Tuning a minibinder against archease

The binder covers a largely helical patch of archease from a Candidatus Woesearchaeota archaeon, where acidic side chains surround an exposed phenylalanine. All structures and outcomes here come from computation, not from experiment.

Target sequence: MPYKYIEGLTTADVAFEAKGKTLNELFESAALALFDIMAEPKKVSKKIKKTFSIEKDNLEELMYNFLDEILFFKDSESMVFNSCKVNVKKIEKLKLEATLFGDKVNHKKQELKVDPKAVTMHKFEVKKEKDSYKARVIIDI

Starting binder, a 76-residue minibinder: GNFSPSDEEVARRIAEALENVLRSRKRPLSAEQLEKLFEAGRRDYPASSELVRRVMEEVVRRFYGDSEAFREFLRR

The binder meets the target with its first two helices and the loop between them. Every mutation is in the binder, and each design is built from and compared with the running best, initially the starting sequence.

The first design changes alanine 17 to arginine and arginine 25 to glutamine. Ala17, in the first helix, has no steady target contact, while loop residue Arg25 forms salt bridges with target Asp68 and Asp75. Following these mutations, predicted binding is reduced. No reliable pose emerges, possibly because neutral glutamine cannot replace the charge pairing.

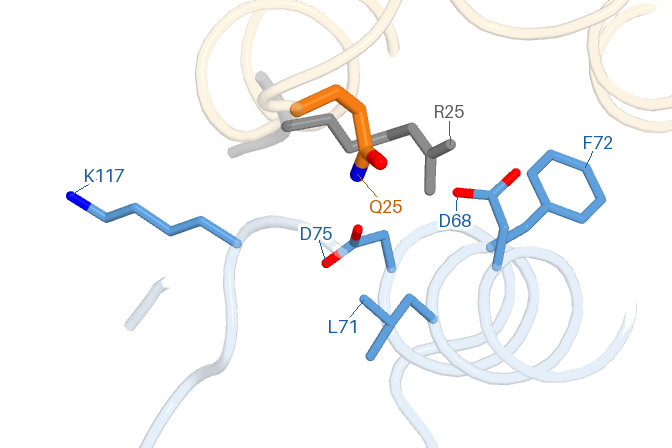
Arginine 25 to glutamine near target Asp68 and Asp75, with the old side chain gray, the new one orange and target residues blue. Only one of the repeated predictions is pictured each time, with dashes for its possible hydrogen bonds; the text counts only contacts that most of the models share.

The next design repeats both mutations and adds lysine 26 to proline. In the loop, Lys26 lies against target Lys117, bonds to it backbone to backbone, and pairs with target Asp140. Predicted binding by this variant trails that of the running best. Its placement is again uncertain. Proline lacks both a charge and a backbone amide hydrogen, but its effect cannot be separated from the others.

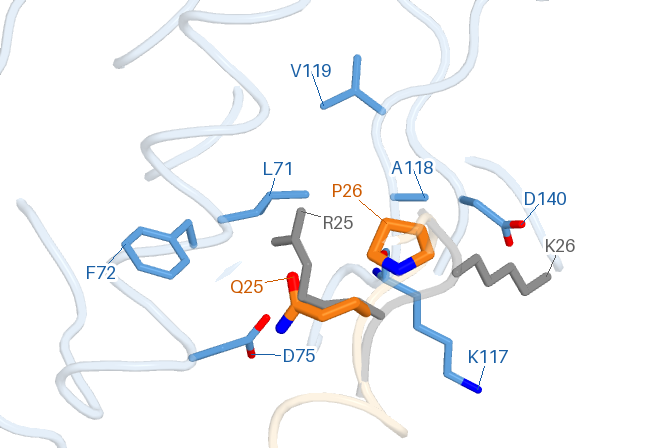
Arginine 25 to glutamine and lysine 26 to proline near target Asp75, Lys117 and Asp140.

Glutamine 33 to lysine alters a second-helix residue that hydrogen bonds to target Asp68 and Glu69 and rests on target Phe72. The variant is predicted to bind worse, and it has no dependable pose. Lysine looks suited to acidic neighbors, but here it may not replace the amide's hydrogen bonds.

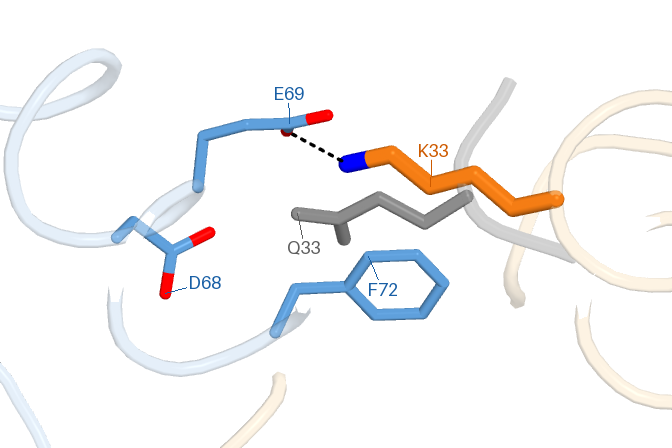
Glutamine 33 to lysine near target Asp68, Glu69 and Phe72.

Arginine 25 to asparagine returns to the residue paired with target Asp68 and Asp75. If this mutation goes ahead, the running best is expected to remain the better binder. The complex is poorly defined, which suggests that this position needs arginine's charge, its reach, or both.

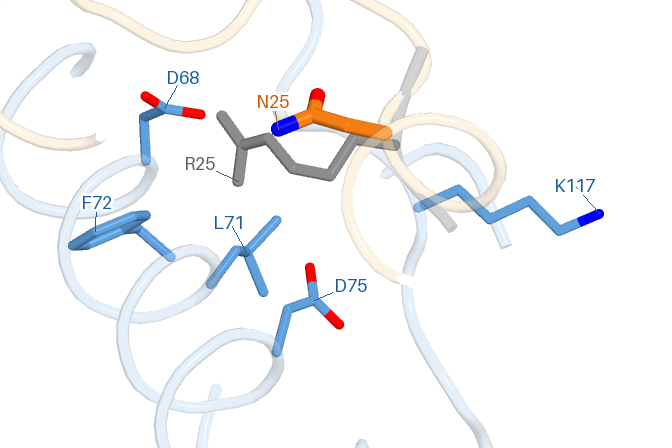
Arginine 25 to asparagine near target Asp68 and Asp75.

Alanine 17 to arginine now comes with glycine 41 to leucine, in the second helix. Neither original residue steadily touches the target. The predicted binding outlook is positive, and this design becomes the running best. Arg17 hydrogen bonds to the backbone of target Ser76, although it and binder Arg43 sit near the like-charged target Lys104. Leu41 makes no lasting target contact but may steady its helix, so either mutation could contribute.

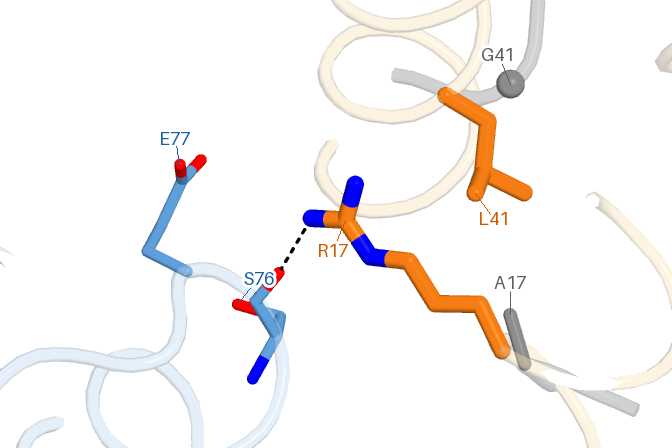
Alanine 17 to arginine and glycine 41 to leucine, with target Ser76 and Glu77.

Leucine 29 to glutamate replaces a loop residue lying against target Phe72. Following this mutation, predicted binding is sharply reduced, and no convincing pose remains. A carboxylate is probably a poor cover for an aromatic ring, especially among acidic target residues.

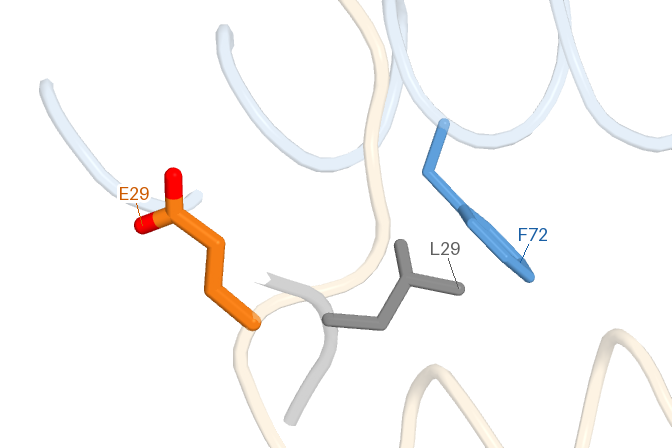
Leucine 29 to glutamate beside target Phe72.

Another design combines lysine 26 to alanine, alanine 40 to tyrosine and arginine 43 to glutamate. Lys26 contacts target Lys117 and Asp140. In the second helix, Ala40 grazes target Glu77, and Arg43 forms a salt bridge with it, close to target Lys50 and Lys104. Predicted binding falls far behind that of the running best, with no trustworthy pose. Lost salt bridges or tyrosine's bulk could be responsible.

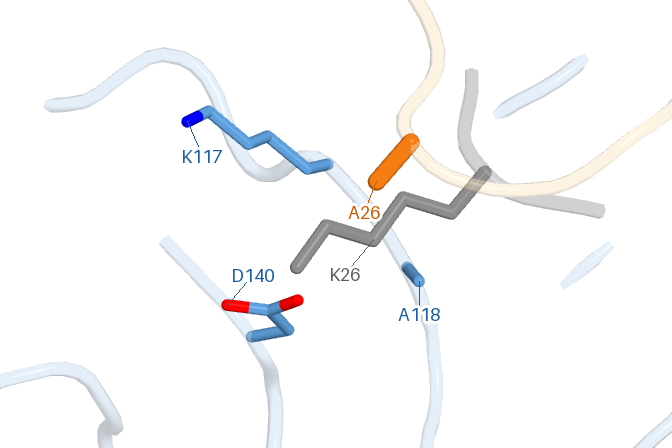
Lysine 26 to alanine near target Lys117 and Asp140.

Arginine 27 to lysine changes a loop residue that leans on target Tyr64 and hydrogen bonds to it. The variant is predicted to bind about as well, and the running best stays. Lys27 still rests on Tyr64 and trades the hydrogen bond for a salt bridge with target Asp68, apparently an even exchange.

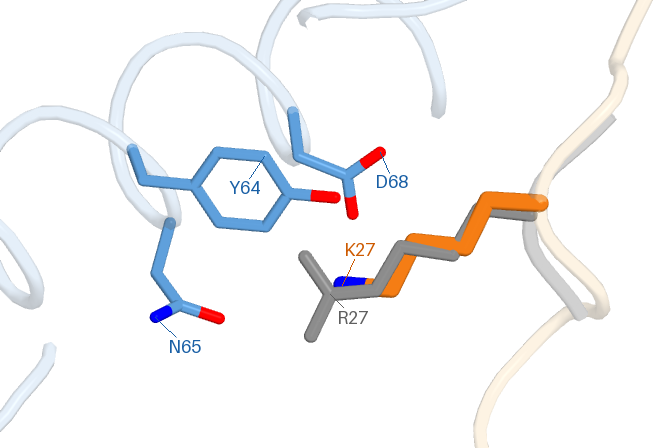
Arginine 27 to lysine near target Tyr64 and Asp68.

Arginine 17 to asparagine alters the side chain bonded to the backbone of target Ser76. If it goes ahead, the running best is expected to be much the better binder. The variant cannot be placed reliably. Asparagine may be too short to reach that backbone, which suggests that Arg17 contributes despite the nearby target Lys104.

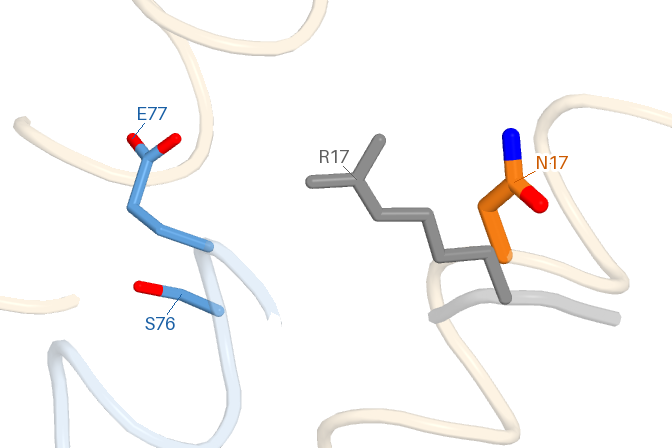
Arginine 17 to asparagine near target Ser76 and Glu77.

Valine 21 to histidine replaces a first-helix residue nestled against target Asp75 and Ser76. The predicted binding outlook is strongly negative, and the pose is unresolved. A larger, polar ring probably fits badly in the space that valine fills.

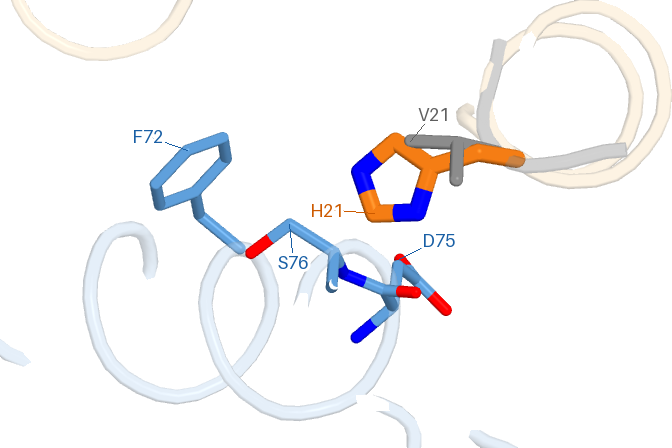
Valine 21 to histidine near target Phe72, Asp75 and Ser76.

Next come serine 24 to glutamine, arginine 25 to valine and alanine 40 to phenylalanine. Ser24, in the first helix, hydrogen bonds to target Asp75, Arg25 pairs with target Asp68 and Asp75, and Ala40 brushes target Glu77. Following these mutations, predicted binding is greatly reduced. The binder adopts a different pose, with Gln24 at target Lys50 and Thr51, Val25 skimming target Lys50 and Glu77, and Phe40 against target Asp68, Leu71 and Phe72. These contacts evidently do not make up for the original arrangement.

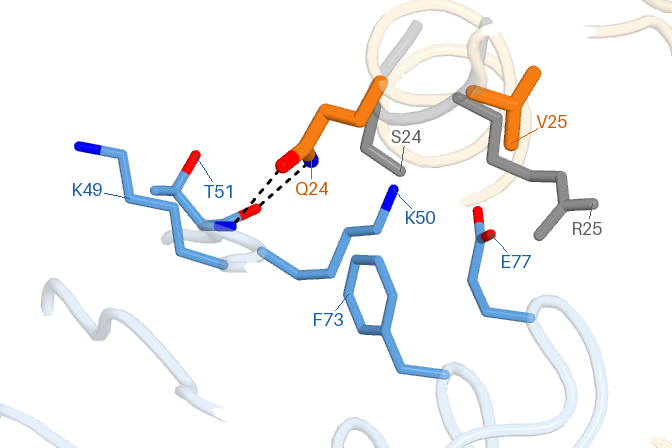
Arginine 25 to valine and serine 24 to glutamine near target Lys50, Thr51 and Glu77.

Arginine 17 to glutamine is then combined with alanine 40 to tyrosine and arginine 43 to histidine. Arg17 bonds to the backbone of target Ser76, while Ala40 and Arg43 face target Glu77. Predicted binding trails that of the running best by a wide margin, and no clear pose forms. Losing either arginine could explain this, as could crowding at position 40.

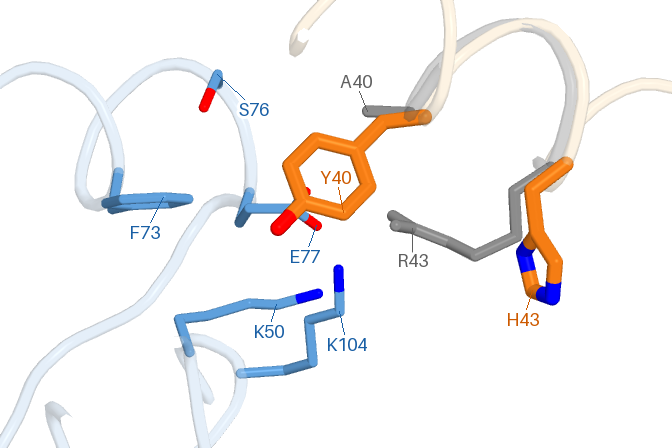
Alanine 40 to tyrosine and arginine 43 to histidine near target Ser76, Glu77 and Lys104.

Lysine 26 to arginine changes the residue that lies against target Lys117 and pairs with target Asp140. The variant is predicted to bind better and becomes the running best. Arg26 keeps those contacts and restores the backbone hydrogen bond to Lys117 seen in the starting design. Its broader charged group may hold the loop in a more favorable position.

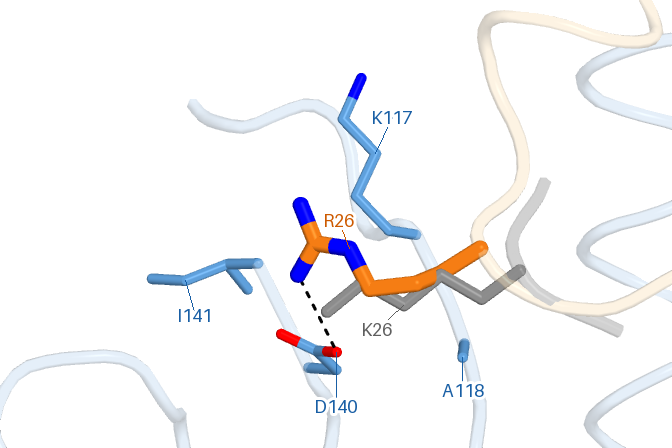
Lysine 26 to arginine near target Lys117 and Asp140.

Glutamine 33 to lysine is tried on this new background, where Gln33 still touches target Asp68, Glu69 and Phe72. If it goes ahead, the running best is expected to remain far stronger. Lys33 pairs with Glu69 and stays on Phe72, but the bond to Asp68 disappears. Binder Arg25 and Arg26 also lose packing against target Asp75 and Asp140, respectively, so the loop may be loosening.

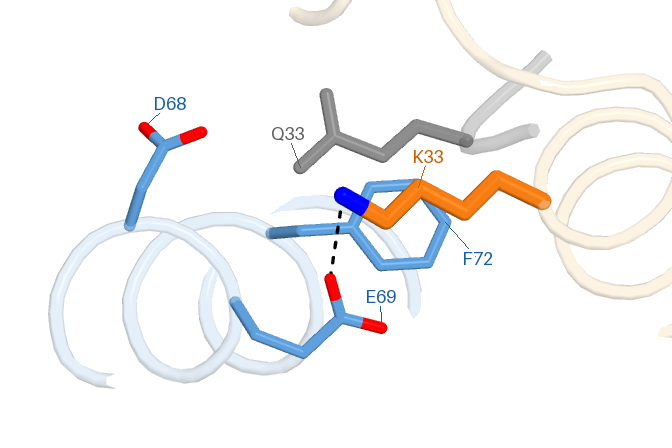
Glutamine 33 to lysine beside target Asp68, Glu69 and Phe72.

The same glutamine 33 to lysine mutation is now joined by glutamate 8 to alanine and serine 24 to arginine. Gln33 has the contacts just described, first-helix Glu8 has no steady ones, and Ser24 only skims target Asp75, Asp115, Pro116 and Lys117. The predicted binding outlook is positive, and all three mutations enter the running best. Although close to target Lys74, Arg24 forms salt bridges with Asp75 and Asp115, bonds to the Pro116 backbone and rests on Lys117. Lys33 again contacts Glu69 and Phe72, and Ala8 stays clear of the target.

The interface also shifts. Binder Val21 and Arg25 settle on target Phe72 and binder Asp44 pairs with target Lys104, while Arg25 releases Asp75 and Arg26 loses its backbone bond. Since Lys33 alone is unfavorable, Arg24 is the likeliest source of the gain, though it is never added by itself.

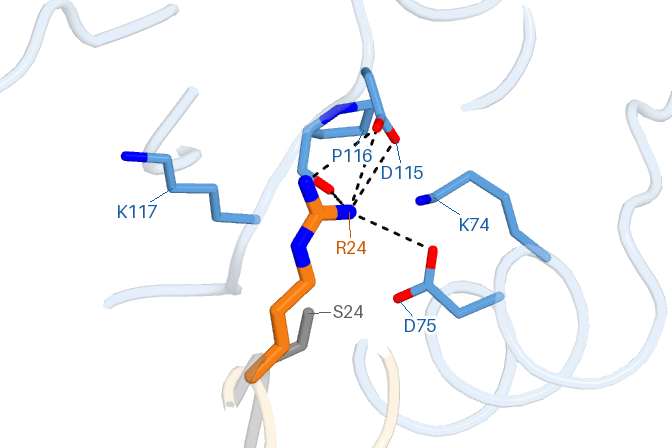
Serine 24 to arginine near target Asp75, Asp115, Pro116 and Lys117.

Arginine 24 to tyrosine is paired with aspartate 44 to glutamate. Arg24 bridges target Asp75 and Asp115, and second-helix Asp44 pairs with target Lys104. Following these mutations, predicted binding is much reduced. Tyr24 keeps only the packing on target Lys117, and Glu44 has no steady partner. The lost salt bridges at either position could account for the drop.

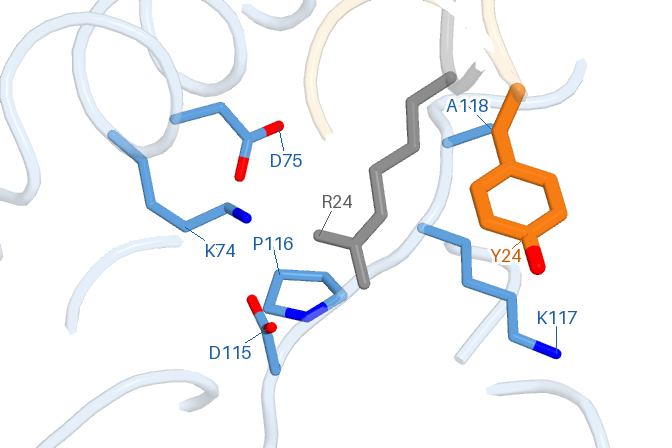
Arginine 24 to tyrosine near target Asp75, Asp115 and Lys117.

A further design makes arginine 24 to asparagine, arginine 26 to leucine and alanine 40 to histidine. Arg24 holds target Asp75 and Asp115, Arg26 now just grazes target Tyr64, and Ala40 brushes target Ser76 and Glu77. Predicted binding falls well short of the running best, with no credible pose. Arg24 has the most to lose, but the other mutations may share the blame.

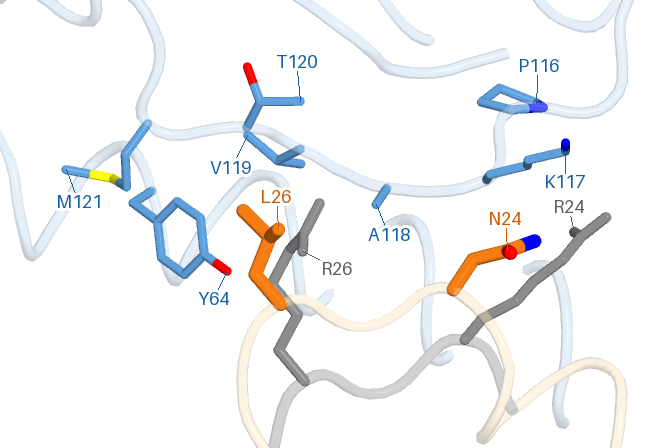
Arginine 24 to asparagine and arginine 26 to leucine near target Tyr64, Pro116 and Lys117.

The best design overall carries Ala8, Arg17, Arg24, Arg26, Lys33 and Leu41. It has a confidently modelled interface and is predicted to bind far better than the start.

Its sequence: GNFSPSDAEVARRIAERLENVLRRRRRPLSAEKLEKLFEALRRDYPASSELVRRVMEEVVRRFYGDSEAFREFLRR

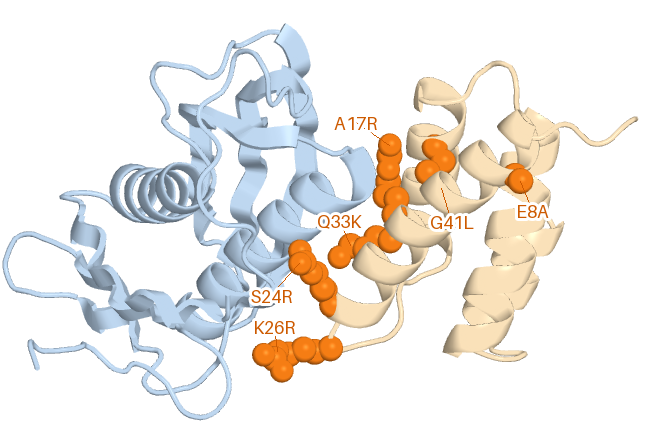
The final complex, with the target pale blue, the binder pale orange and side chains that differ from the start as orange spheres.

On this target, the predictions favor long, positive side chains around a compact nonpolar contact. Binder Arg24 reaches target Asp75 and Asp115, Arg25 meets target Asp68, Arg43 meets target Glu77, and Arg17 bonds to the target's Ser76 backbone. Binder Val21 and Leu29 cover target Phe72, while binder Asp44 complements target Lys104. Arginine is preferred to lysine at binder position 26, either serves at 27, and lysine at 33 appears only in a favorable design alongside Arg24 and Ala8.

The predictions disfavor short, neutral replacements for the interface arginines, histidine at 21 and an acid at 29. Bulky rings at 40 are also suspect, although they appear only in combination with other mutations.